Engineer: The target is a stress responsive alpha/beta barrel protein from Burkholderiales, with this sequence: MFSHTVLLKFTRSDEDFFKQIRDYTERMRAECDGVKELHFVQNESSRSSGFTHGFITSFVDEAAHDRYQNVPVHIELKQYMMPHVSDLVVLDSTIS

The starting binder is a nanobody, numbered sequentially along its chain: EVQLVESGGGLVQAGGSLRLSCVASGITIENKIMAWYRQPPGNERDWVATIYLTDTFYADSVKGRFTVSRDNAKNTLYLQMNSLEPEDTATYYCWDPKSEIWGQGTLVTVSS

In silico complex, binder last:
Amino acid sequence: MFSHTVLLKFTRSDEDFFKQIRDYTERMRAECDGVKELHFVQNESSRSSGFTHGFITSFVDEAAHDRYQNVPVHIELKQYMMPHVSDLVVLDSTIS
Amino acid sequence: EVQLVESGGGLVQAGGSLRLSCVASGITIENKIMAWYRQPPGNERDWVATIYLTDTFYADSVKGRFTVSRDNAKNTLYLQMNSLEPEDTATYYCWDPKSEIWGQGTLVTVSS
Repeated sequence: MFSHTVLLKFTRSDEDFFKQIRDYTERMRAECDGVKELHFVQNESSRSSGFTHGFITSFVDEAAHDRYQNVPVHIELKQYMMPHVSDLVVLDSTIS
Repeated sequence: EVQLVESGGGLVQAGGSLRLSCVASGITIENKIMAWYRQPPGNERDWVATIYLTDTFYADSVKGRFTVSRDNAKNTLYLQMNSLEPEDTATYYCWDPKSEIWGQGTLVTVSS
């Protein structure tokens, strides 16, 4: 199993923005093979270091993650959200 | 003491090209989200382009004409602007969203 976790600091906080990201997430679940988990979540911790949200994703293998990174819907999501991200941290790990 | 210093602006005819530079100090721009914005006369600042690692993102109005890049050894962000139009006339700013630091800007004027 390949885990891909992304923490993000968004500079927008309006509900329309997050709704659009959730809509992209639903499309990605429907269109991507080899995805085991795919969640867009608000960071509920007081120890967040200002990271407001995260993507918690897991894949059957690393090759499935690589395909996911290159599907059109994922490219659209990045184009939409990245102008509104001030920082991000990625944890990628193979979990056996 | 983060500083961003833009240069390369000037007067150019429509259809022409310019390359803008943004030299960073007090931060290392490698692996950071960095952006270009522009402020047309009498208007608000508009997003132009963002770079993160090898990924680049562009406003629809500049897509295909502008290219953002960086030279990590020189700690410098670039904006290559081709096929310039009068609507591209603006003060161009380099932006570090993490530290919330703007450069002082460089003026680009595109004449018809």

Analyst: Nothing here has been measured: every structure and outcome comes from computational prediction.

Engineer: The first step is F57Y, in the binder's CDR2. F57 rests against the target's helical residues K78, Q79 and M82. What happens?

Analyst: It scores about level, so the start remains the working design. Y57 keeps K78 and M82 but loses Q79, and the binder's Y52 slips off M82. The added hydroxyl seems tolerated without offering anything.

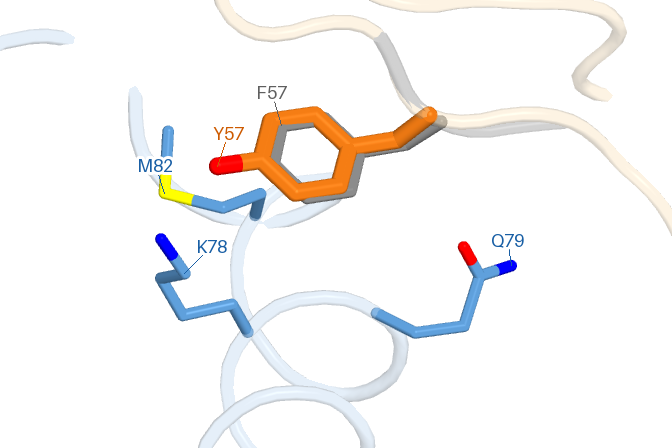
F57Y beside target K78, Q79 and M82, with the old side chain gray, the new one orange and target residues blue. In every panel, a dashed line is a polar contact in that particular model; the discussion ignores those that don't recur across predictions.

Engineer: What about Y52S+F57W? Y52, also in CDR2, touches the target's M82 and L88.

Analyst: The pair scores far below the working design, with no reliable placement on the target. Serine may leave that hydrophobic patch uncovered, but the two swaps cannot be separated here.

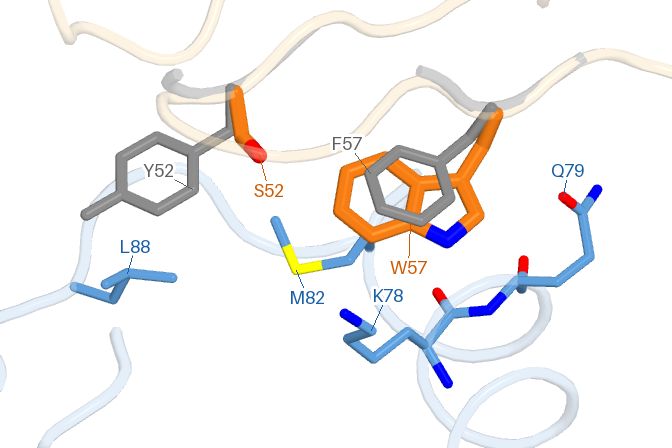
Y52S+F57W overlaid on the earlier pose, with target K78, Q79, M82 and L88.

Engineer: Next is I33T+P97I. In CDR1, I33 lies against target M82, V85, S86 and D87; in CDR3, P97 meets S86.

Analyst: This is predicted to impair binding severely, and the pose becomes uncertain. Threonine offers less nonpolar surface, while isoleucine lacks proline's constraint on the backbone. Either could matter.

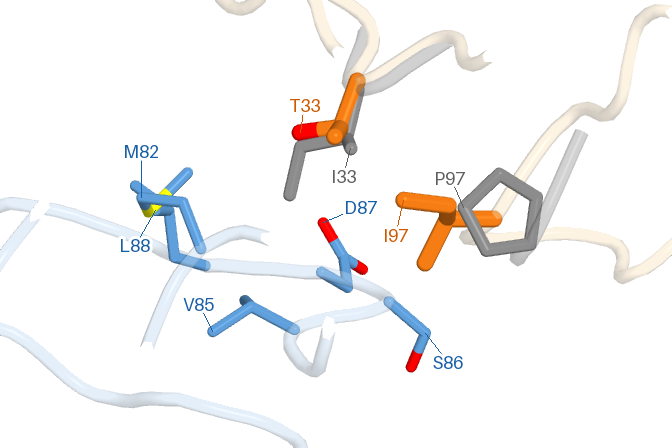
I33T+P97I overlaid on the earlier pose, with target M82, V85, S86, D87 and L88.

Engineer: And D55R+P97V? D55, in CDR2, forms a salt bridge with target K78, and P97 still meets S86.

Analyst: It underperforms heavily in silico, giving no dependable complex. Arginine would face a like charge at K78, a plausible penalty, though losing the proline may contribute too.

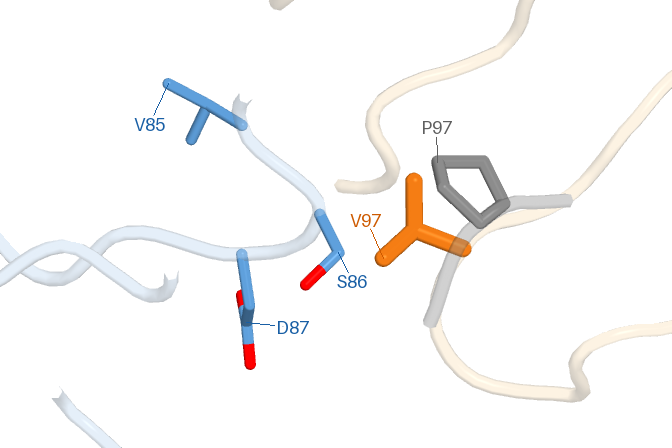
P97V overlaid on the earlier pose, with target V85, S86 and D87.

Engineer: D55W+K98N changes that same K78 partner and CDR3's K98, which lies against target D87 and pairs with its charge. How does it fare?

Analyst: Far below the working design. W55 still touches K78 and N98 still touches D87, but both salt bridges are gone. That suggests contact alone cannot replace charge pairing.

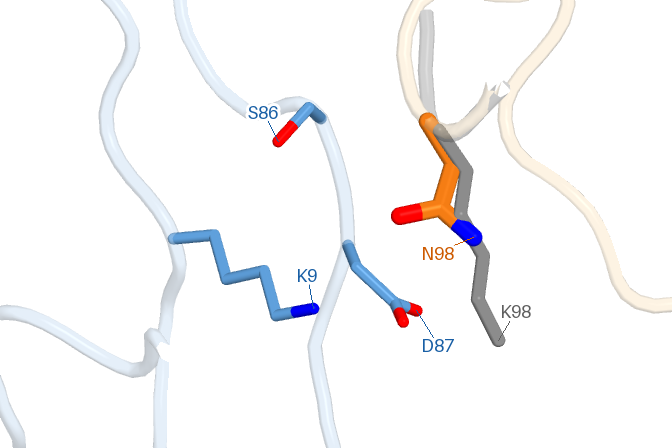
K98N with target K9, S86 and D87.

Engineer: Then Y52M+P97S, replacing the tyrosine on target M82 and L88 and the proline on S86?

Analyst: Predicted binding is greatly impaired, and no trustworthy pose emerges. Methionine is hydrophobic but lacks a flat ring, and serine may loosen CDR3. Their shares of the loss are unknown.

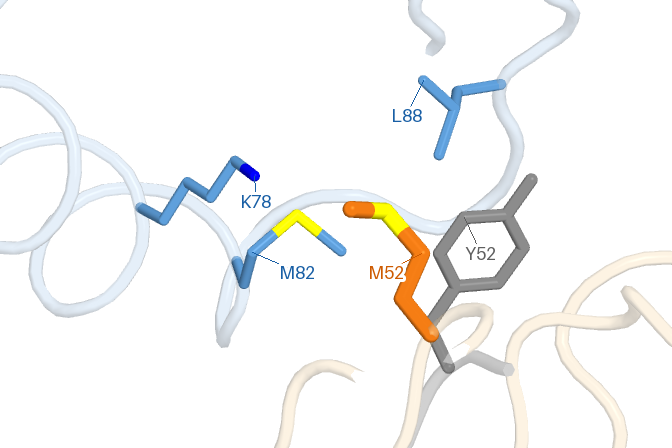
Y52M with target K78, M82 and L88.

Engineer: What does Y52R do alone at that M82 and L88 contact?

Analyst: It scores far lower, with no convincing docking arrangement. This isolates position 52: a flexible, charged side chain probably suits the nonpolar patch much less than tyrosine's ring.

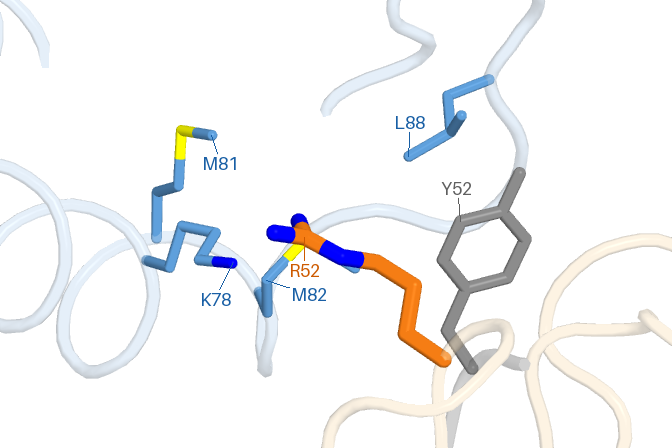
Y52R overlaid on the earlier pose, with target K78, M81, M82 and L88.

Engineer: Now I33F+K98R, changing the isoleucine on target M82 and V85 through D87, and the lysine paired with D87.

Analyst: The variant underperforms by a wide margin in silico. F33 trades M82 for L88, and R98 has no stable partner despite keeping the charge. The binder's P97 shifts from S86 to D87, Y52 leaves M82, and Y58 loses its backbone hydrogen bond to Q79. The bulkier residues may displace the whole binder.

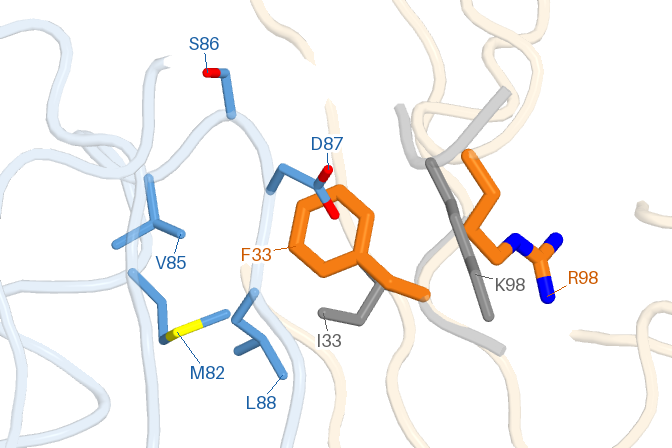
I33F+K98R with the old binder overlaid on the new pose, showing target M82, V85, S86, D87 and L88.

Engineer: How about F57H, at the ring lying on target K78, Q79 and M82?

Analyst: It is predicted to impair binding sharply, leaving the placement unresolved. Histidine is smaller and more polar than phenylalanine or tyrosine, so this spot apparently needs a broad nonpolar face.

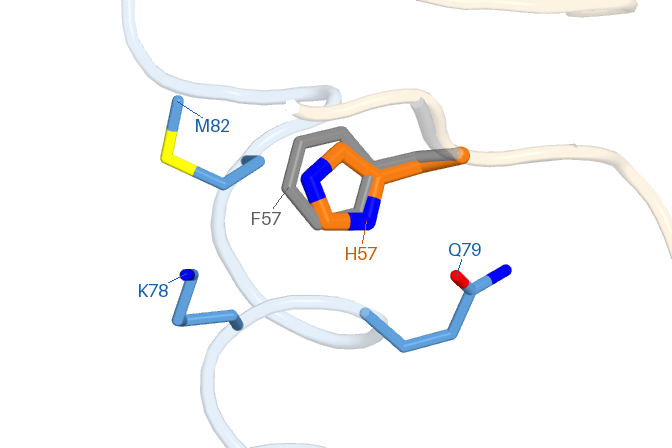
F57H with target K78, Q79 and M82.

Engineer: Next door is Y58K. Y58 makes a backbone hydrogen bond to target Q79.

Analyst: The score is essentially unchanged, and the start stays as the working design. K58 makes the same bond, as expected of a contact that relies on the main chain.

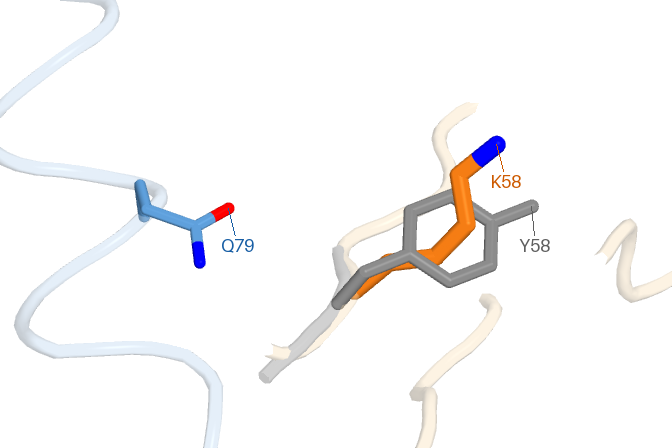
Y58K with target Q79.

Engineer: And I33F+Y58S, changing the contact with target M82 and V85 through D87 along with the residue bonded to Q79?

Analyst: That scores far below the working design and cannot be placed with confidence. F33 features in both this loss and an earlier one, so its bulk is suspect, but it never appears alone.

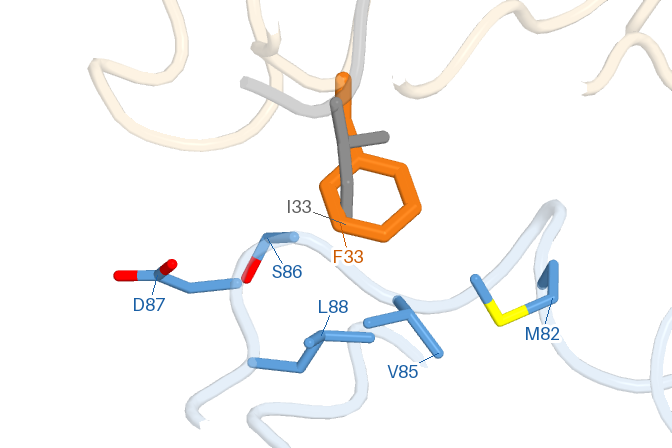
I33F with target M82, V85, S86, D87 and L88.

Engineer: What of D55E+Y58H, at the salt bridge to target K78 and the backbone bond to Q79?

Analyst: The pair is predicted to improve binding and becomes the working design. E55 keeps the salt bridge and also nestles against K78, while H58 preserves the backbone bond. Glutamate's extra reach is a likely reason, though neither swap is isolated.

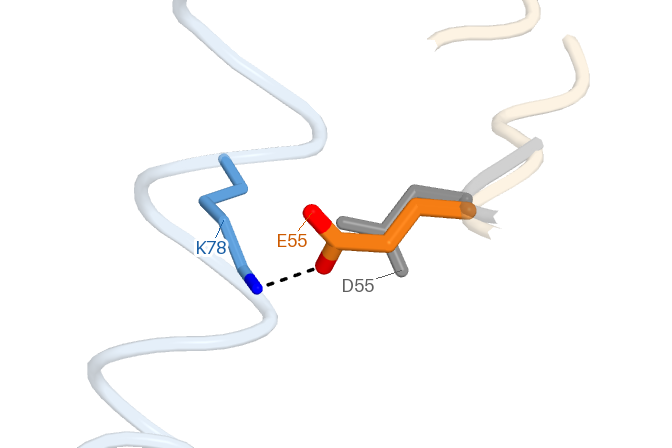
D55E with target K78.

Engineer: On that background, K98Y replaces the lysine that touches and pairs with target D87. The result?

Analyst: It scores lower, so K98 stays. Y98 still contacts D87 but cannot form the salt bridge, which suggests the positive charge is useful here.

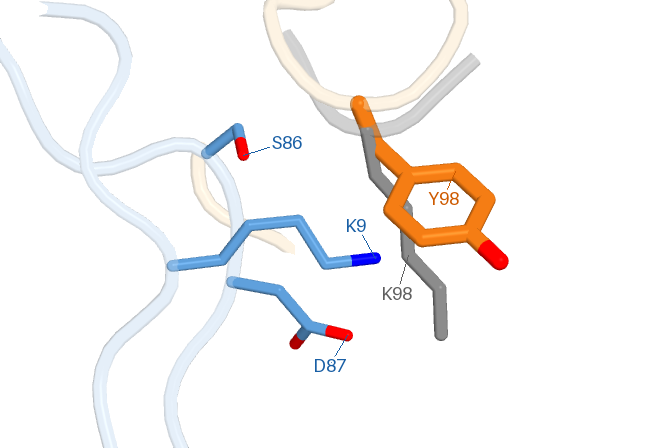
K98Y with target K9, S86 and D87.

Engineer: Next, I33K+Y52N. Those residues cover the target's strand and loop surface around V85 through L88.

Analyst: It underperforms badly in silico, with no credible pose. Both swaps put polar groups where hydrophobic surfaces meet, which may be the trouble, but neither can be singled out.

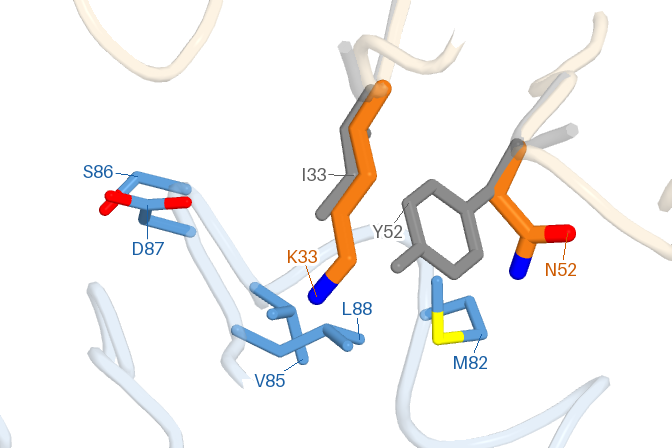
I33K+Y52N overlaid on the earlier pose, with target M82, V85, S86, D87 and L88.

Engineer: What about F57W by itself? In the working design, F57 touches target K78 and M82.

Analyst: It outperforms the working design in silico and is carried forward. W57 keeps those contacts and reaches Q79, its larger ring probably covering more of the helix. The earlier loss with Y52S+F57W now points toward the serine, although the background differs.

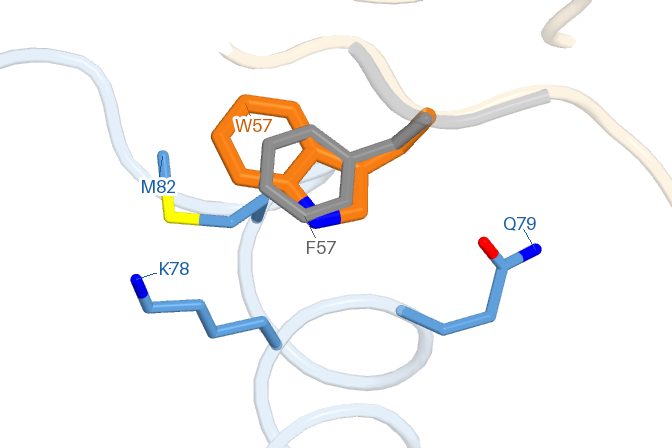
F57W with target K78, Q79 and M82.

Engineer: Then A59Y, at a CDR2 position with no lasting target contact?

Analyst: It scores about the same, so A59 stays. Y59 only grazes target Q79, apparently too peripheral a contact to matter.

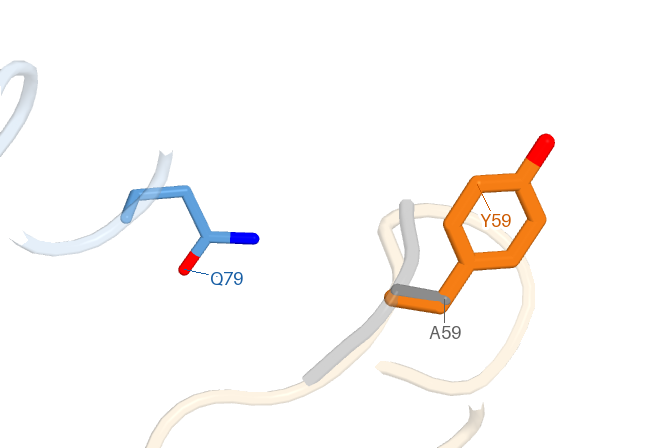
A59Y with target Q79.

Engineer: How does P97N fare alone, in place of the proline against target S86?

Analyst: It is predicted to impair binding greatly. N97 hydrogen-bonds to the backbone of target P83 and V85, and the binder's Y52 regains M82, but I33 loses S86 and D87. The new bonds evidently do not compensate, perhaps because proline shapes the loop and keeps neighboring contacts aligned.

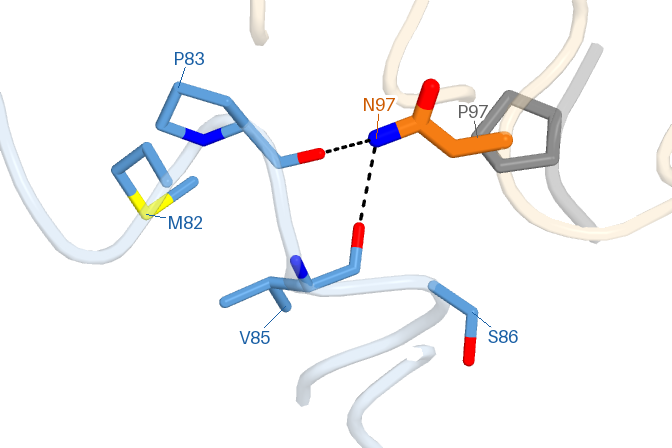
P97N with target M82, P83, V85 and S86.

Engineer: And S99L+E100N? Neither CDR3 residue has a consistent contact with the target.

Analyst: The pair scores above the working design and replaces it. L99 and N100 also stay clear of the target, but the binder's W95 now meets target T11, in a loop. A shift in CDR3 shape could be responsible; the new side chains have no direct contacts to explain the gain.

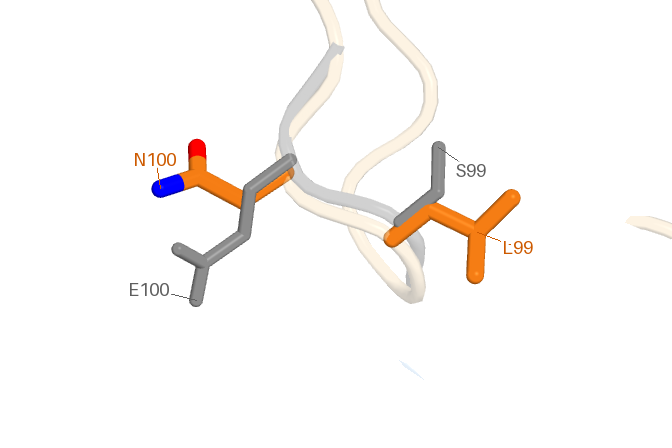
S99L+E100N, with no target residue close enough to be drawn.

Engineer: What about A59L+P97T? A59 now just brushes target Q79, and P97 rests on S86.

Analyst: It falls far below the working design. L59 has no persistent contact and T97 keeps S86, but W95 loses T11. An altered CDR3 would fit the other proline replacements, though A59L may share the blame.

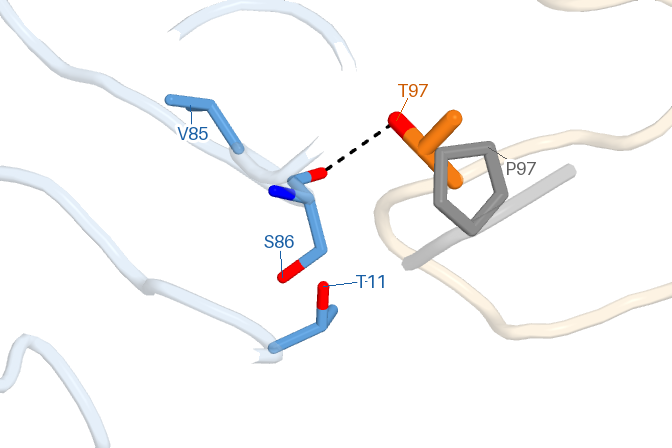
P97T with target T11, V85 and S86.

Engineer: Which design comes out best overall?

Analyst: The one carrying D55E+F57W+Y58H+S99L+E100N. It scores far above the start, and its interface is confidently predicted. Its sequence is: EVQLVESGGGLVQAGGSLRLSCVASGITIENKIMAWYRQPPGNERDWVATIYLTETWHADSVKGRFTVSRDNAKNTLYLQMNSLEPEDTATYYCWDPKLNIWGQGTLVTVSS

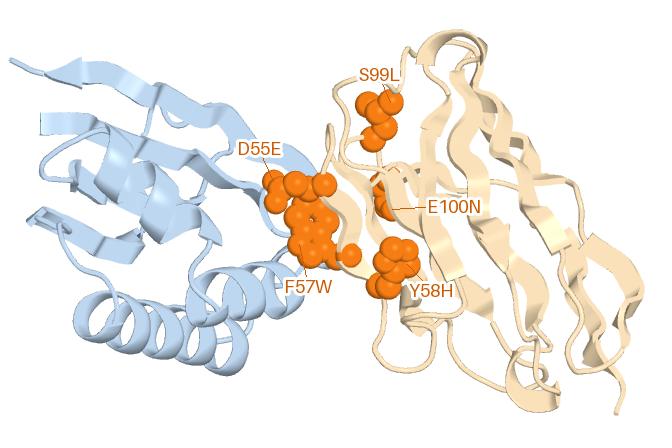
The whole final complex, with the target pale blue, the binder pale orange and side chains that differ from the start as orange spheres.

Engineer: So what does this target want from a binder?

Analyst: The predictions favor hydrophobic cover flanked by complementary charges. On the target's helix, they favor a large aromatic at binder position 57, with tryptophan over K78 and M82 doing best, and an acidic residue at 55 to pair with K78. Position 58 bonds to Q79 through the backbone and accepts varied side chains.

Along the neighboring strand and loop, they favor Y52 against L88, a compact hydrophobic I33 against V85 and D87, P97 against S86, and lysine at 98 to pair with D87. The binder's framework W47 on P83 and its W95 on T11 complete the interface, though neither is varied. Changes just outside the contact surface, as at 99 and 100, can also help.

The predictions argue against histidine at 57, giving up either salt bridge, and replacing I33, Y52 or P97. Every variant altering one of those three scores far lower, although only Y52R and P97N show it in isolation, so the case for I33 is less certain.